Researcher: The target is the RAVE complex protein Rav1 C-terminal domain-containing protein from Fungi incertae sedis.

Target sequence: MERKSIRDQLIQSIGFCPKDAIGWLYAARGFYKLKQFHMVIECVAPALRNERTKREGQHLLAFSLLNTSQPEAAAGAFFKSIGYGNDTDWQPLVELLMDNPKLKLT

Starting nanobody, numbered sequentially along the chain: QWQLVESGGGLVQAGGSLRLSCTASGFTFSNIVNAWYRQTAGNEREWVAFIPPNDGTSYAKSVKGRFTISRDNAKNTVYLQMNSLKPEDTAVYYCATLEINIGRLSARFYWGQGTPVTVSS

Modeller: All structures and binding outcomes here are computed predictions, not assay measurements.

Researcher: Which way does predicted affinity move with Ile102→Asn and Arg104→Ala in the binder's CDR3?

Modeller: Downward. The loop gives up a hydrophobic side chain and a positive charge, but neither the start nor this variant docks convincingly, so contacts offer no explanation. The start remains the current lead.

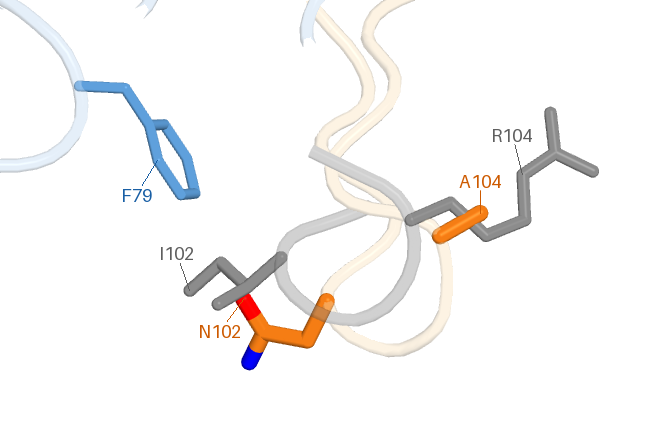
Ile102→Asn and Arg104→Ala with target Phe79, showing old side chains in gray, new ones in orange and target residues in blue. These views use one predicted model apiece and draw its polar contacts as dashes; the discussion ignores those that don't recur across predictions.

Researcher: Verdict on Ile100→Tyr, also in CDR3?

Modeller: Detrimental to predicted binding. A branched aliphatic side chain becomes a larger aromatic one with a hydroxyl, and the binder's placement stays uncertain. The replacement is dropped.

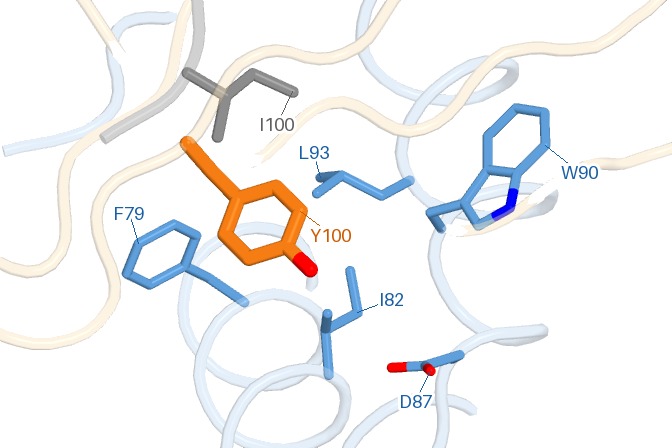
Ile100→Tyr with target Phe79, Ile82, Asp87, Trp90 and Leu93.

Researcher: Good or bad for binding: Ser58→Met in CDR2 with Phe109→Leu in CDR3?

Modeller: Bad, by prediction, so neither stays. The pair removes a hydroxyl and an aromatic ring. Their effects cannot be separated, and there is no reliable complex to inspect.

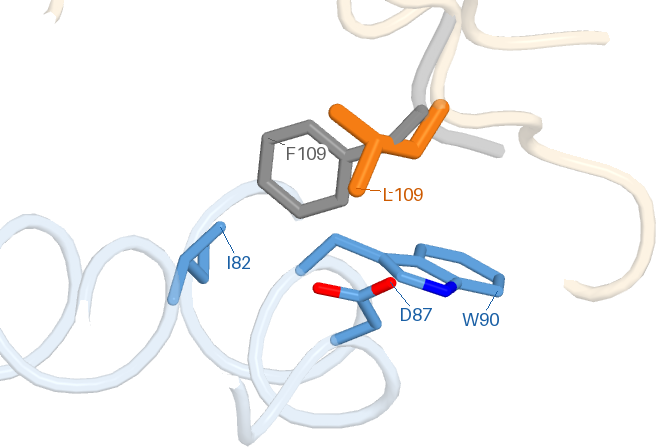
Phe109→Leu with target Ile82, Asp87 and Trp90.

Researcher: What happens to affinity when Ile102→Tyr is introduced alone?

Modeller: Predicted affinity falls, and isoleucine stays. The position may disfavor a bulky ring, though the binding geometry is too uncertain to say why.

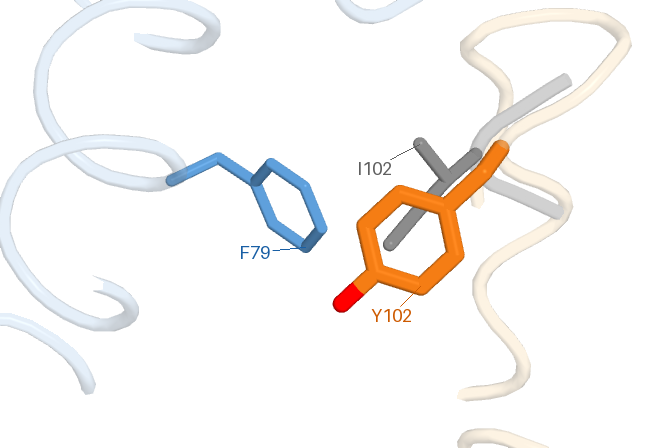
Ile102→Tyr with target Phe79.

Researcher: How would you classify Asn31→Ser in CDR1 together with Ile100→Thr?

Modeller: Affinity-reducing in the predictions, and discarded. Serine shortens a polar side chain, while threonine keeps isoleucine's branching but adds polarity. No dependable arrangement emerges to show which matters.

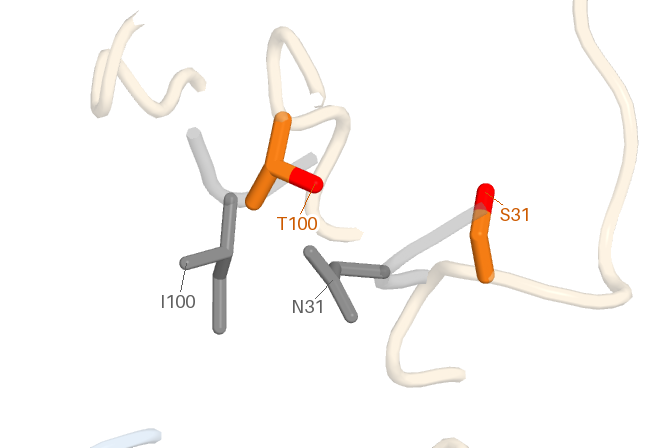
Asn31→Ser and Ile100→Thr, with no target residue near enough to draw.

Researcher: Is binding preserved with Pro53→Leu in CDR2?

Modeller: No, it is predicted to weaken, so proline stays. Losing its ring could loosen the loop, but that is conjecture with the docking unresolved.

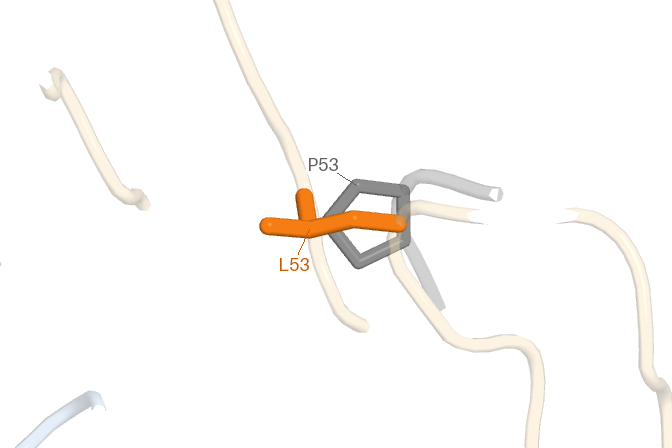
Pro53→Leu, with no target residue near enough to draw.

Researcher: Where does affinity go with Ile100→Tyr plus Leu105→Trp in the binder's CDR3?

Modeller: Downward, as computed. Two added aromatics offer more surface to bury, yet the binder still finds no well-defined site. Both are dropped.

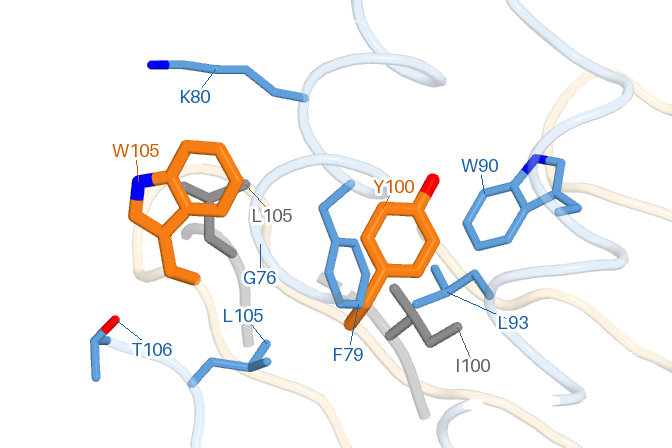
Binder Ile100→Tyr and Leu105→Trp with target residues including Phe79, Lys80 and Trp90.

Researcher: And the verdict on the binder's Leu105→Trp by itself?

Modeller: Detrimental in the model, again without trustworthy contacts. Each half of the previous pair is therefore unfavorable alone, and the current lead is unchanged.

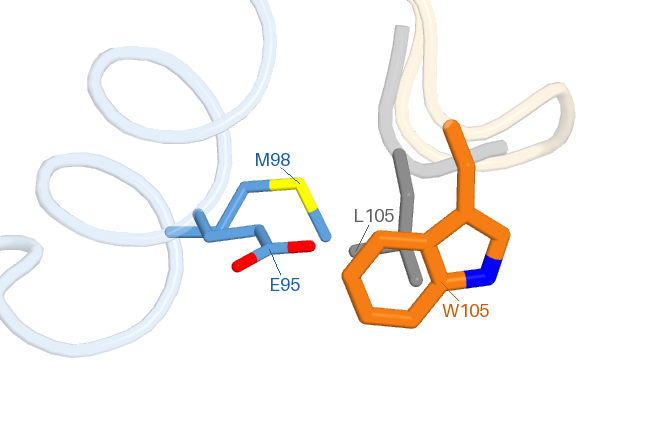
Binder Leu105→Trp with target Glu95 and Met98.

Researcher: Is Ile100→Trp good or bad?

Modeller: Bad for predicted binding, with the placement still unsettled. Tyrosine and tryptophan both do worse here, suggesting that isoleucine's smaller aliphatic shape suits the position. The start is still the current lead.

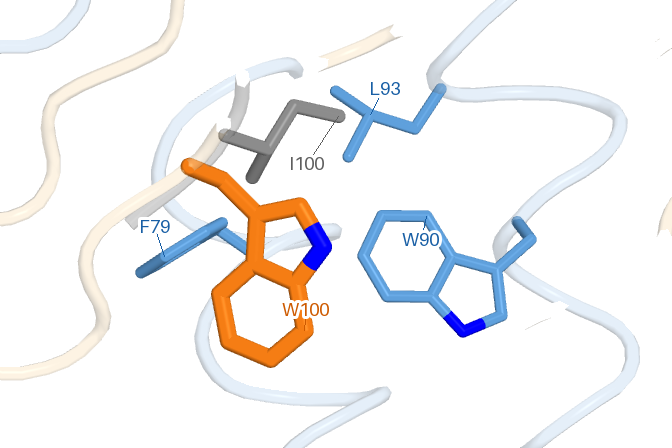
Ile100→Trp with target Phe79, Trp90 and Leu93.

Researcher: What happens when the binder takes Leu105→Arg and Phe109→His?

Modeller: Predicted affinity rises sharply, making this the current lead. A well-defined complex now appears. Binder Arg105 lies against target Phe79 and Lys80, perhaps using its long aliphatic stem, despite the lysine's like charge. Binder His109 hydrogen-bonds to the backbone of target Leu97 and rests on Pro101 in a target loop. The replacements come together, so neither earns sole credit.

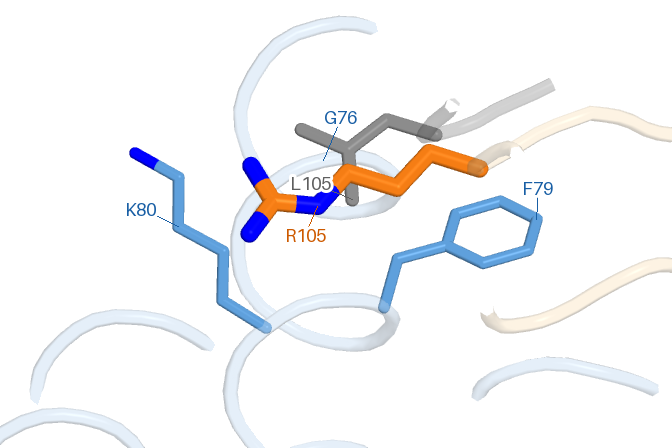
Binder Leu105→Arg with target Gly76, Phe79 and Lys80.

Researcher: How does Pro52→Met in CDR2 classify?

Modeller: As affinity-enhancing, by prediction, and it joins the current lead. Proline makes no lasting target contact, whereas methionine reaches Val94 on a target helix. Its flexible, nonpolar side chain plausibly helps by covering that hydrophobic surface. Binder framework residue Trp47 also gains packing against target Asp99.

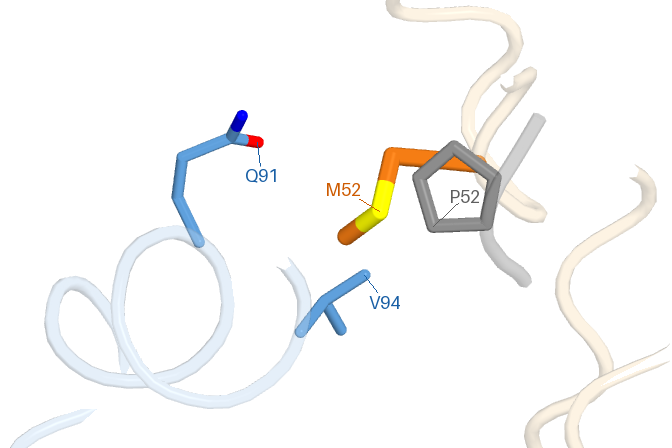
Pro52→Met with target Gln91 and Val94.

Researcher: Is binding preserved with Ser58→Lys and Ile102→Tyr?

Modeller: No, predicted binding is greatly reduced, and both are rejected. In the current lead, Ser58 hydrogen-bonds to target Gln91, and Ile102 nestles against target Phe79, Ile82 and Trp90. The variant no longer docks reliably. Either larger side chain could be disrupting a close fit.

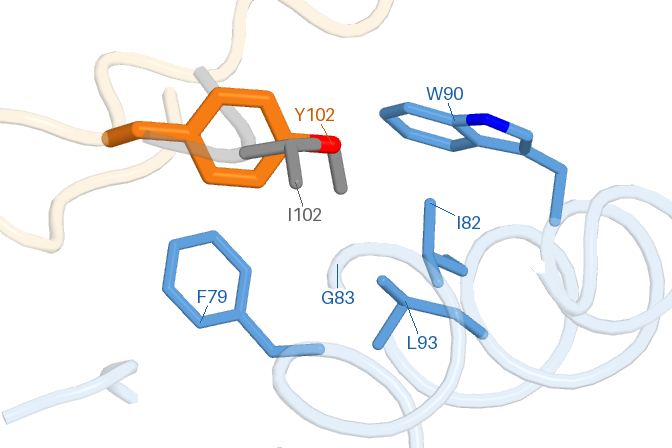
Ile102→Tyr with target residues including Phe79, Ile82 and Trp90.

Researcher: Which way does affinity move with Ser106→Glu and His109→Met in CDR3?

Modeller: Nowhere much in the predictions, so the current lead stands. Binder residue 106 only grazes target Phe79 and Leu105 in either form. Met109 loses histidine's backbone hydrogen bond and just brushes target Leu97, Met98 and Pro101, which suggests that bond is dispensable.

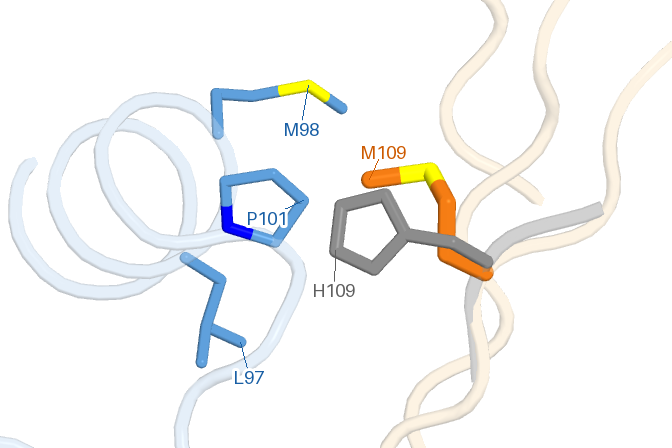
His109→Met with target Leu97, Met98 and Pro101.

Researcher: Verdict on Asn31→Leu with Ile102→Leu?

Modeller: Strongly detrimental to modelled binding, and neither is kept. Residue 31 still meets target Trp90, and residue 102 still meets target Phe79, Ile82 and Trp90. Elsewhere, though, binder Trp47 loses its packing with target Asp99, as does binder Ile100 with target Leu97. The new shapes may shift how the binder sits, but either replacement could be responsible.

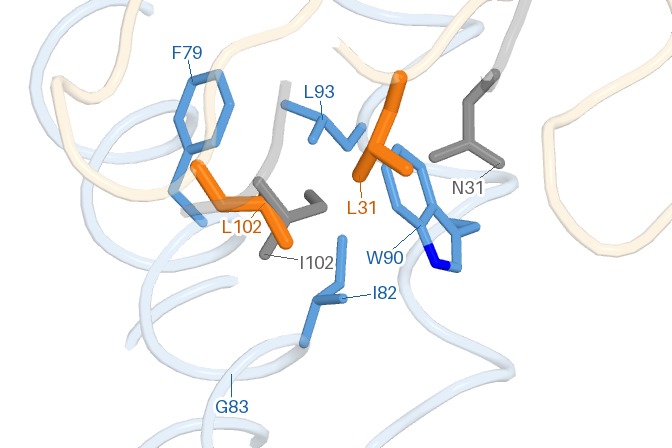
Asn31→Leu and Ile102→Leu with target residues including Phe79, Ile82 and Trp90.

Researcher: Good or bad: Ser58→Leu alone?

Modeller: Very bad for predicted binding, so serine stays. Leucine's side chain cannot make the hydrogen bond to target Gln91, and the whole complex becomes uncertain. I infer that this spot favors a small polar group, consistent with the earlier methionine and lysine variants.

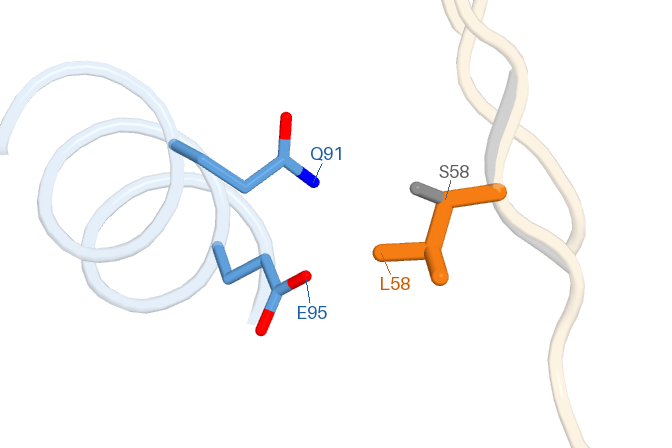
Ser58→Leu overlaid on the earlier pose, with target Gln91 and Glu95.

Researcher: What happens to affinity with Ile102→Tyr and Ala107→Val in CDR3?

Modeller: Computed affinity falls steeply, and the pair is dropped. Val107 keeps alanine's contact with target Leu97. Tyr102 retains target Phe79 but leaves Ile82 and Trp90 for the target's Leu105. The binder also loses Trp47's packing with target Asp99, Arg105's with target Lys80, and His109's backbone hydrogen bond. A poorly fitting ring would agree with the other Tyr102 steps, although valine may contribute.

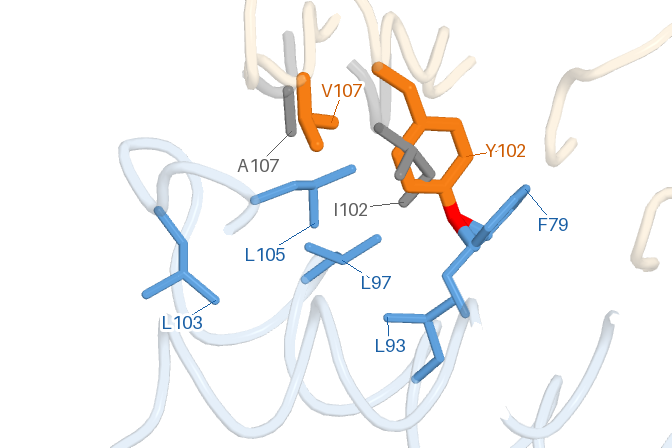
Ile102→Tyr and Ala107→Val with target residues including Phe79, Leu97 and Leu105.

Researcher: How would you classify Asn31→Asp with Asn101→Trp in CDR3?

Modeller: Neutral for predicted affinity, leaving the current lead in place. Asp31 sits against target Trp90 as asparagine does. Residue 101 only skims target Phe79 even as tryptophan, so the added bulk apparently goes unused.

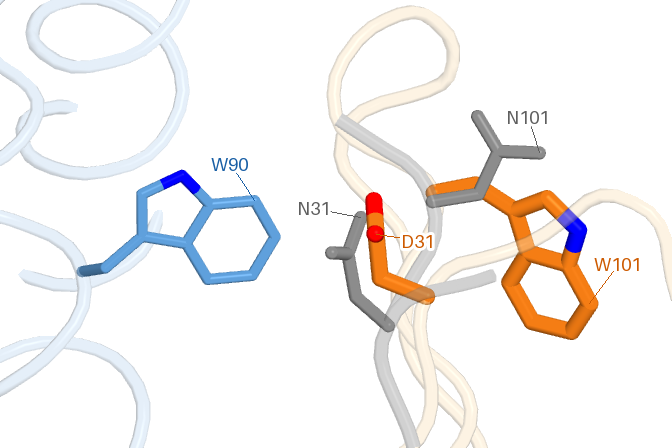
Asn31→Asp and Asn101→Trp with target Trp90.

Researcher: Is binding preserved with Gly56→Asn in CDR2 and His109→Phe?

Modeller: Preserved and improved, the predictions say, and both enter the current lead. Residue 56 has no persistent target contact either way. The restored Phe109 trades histidine's hydrogen bond for packing across target Leu97, Met98 and Pro101, while binder Trp47 loses its packing with target Asp99. A nonpolar ring plausibly suits that hydrophobic patch, but Asn56 could also act through loop shape.

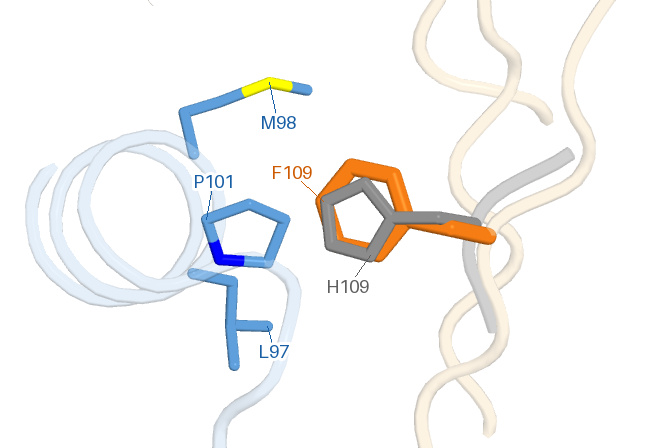
His109→Phe with target Leu97, Met98 and Pro101.

Researcher: Which direction does affinity take with Ser58→Thr and Arg105→Leu?

Modeller: It is predicted to stay about level, so neither is adopted. Threonine keeps a hydroxyl and the hydrogen bond to target Gln91. Binder Leu105 still touches target Phe79, losing both the packing and the like-charge proximity with target Lys80, effects that may cancel. Arginine seems unnecessary in this background.

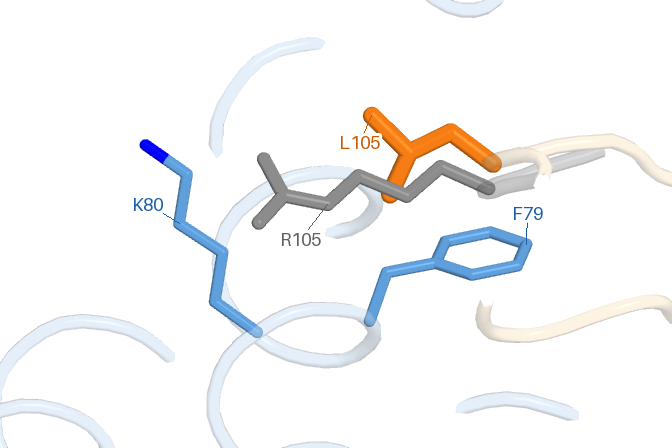
Binder Arg105→Leu with target Phe79 and Lys80.

Researcher: Which design is best overall?

Modeller: The one carrying Pro52→Met, Gly56→Asn and Leu105→Arg, with residue 109 back to phenylalanine. It has a confidently modelled interface and is predicted to bind far better than the start.

Final sequence: QWQLVESGGGLVQAGGSLRLSCTASGFTFSNIVNAWYRQTAGNEREWVAFIMPNDNTSYAKSVKGRFTISRDNAKNTVYLQMNSLKPEDTAVYYCATLEINIGRRSARFYWGQGTPVTVSS

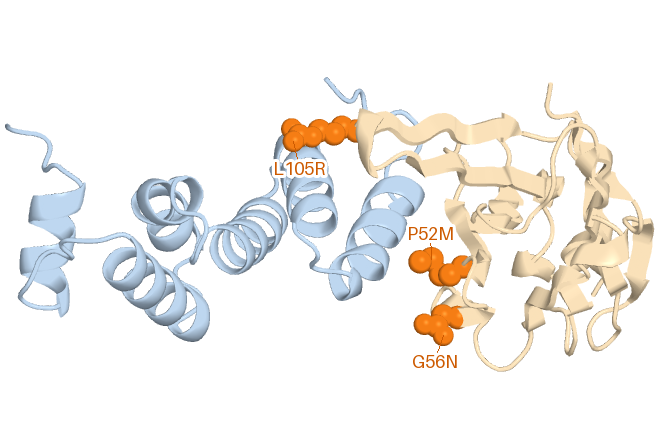
The final complex, with the target pale blue, the binder pale orange and side chains differing from the start as orange spheres.

Researcher: What does this target want from a binder?

Modeller: The predictions favor nonpolar coverage of its helical surface. Binder Ile100 and Ile102 share target Phe79 and Trp90, while Leu98, Ala107 and Phe109 gather around target Leu97. Binder Val33, Phe50 and Met52 cover target Val94, and Ala35, Tyr37 and Trp47 help enclose target Met98.

Polar links complete the interface. Binder Ser58 hydrogen-bonds to target Gln91, Tyr37 to the target's Met98 backbone, and Trp47, despite the lost packing, to target Asp99. Binder Glu44 forms a salt bridge with target Lys102.

In the binder, the predictions favor isoleucine at 100 and 102, methionine at 52, proline at 53, a small hydroxyl side chain at 58 and probably phenylalanine at 109. Position 105 appears to accept arginine or leucine in the final background, and 101 and 106 look tolerant. They disfavor aromatics at 100 or 102, tryptophan at 105 in the starting background, and longer side chains lacking a hydroxyl at 58.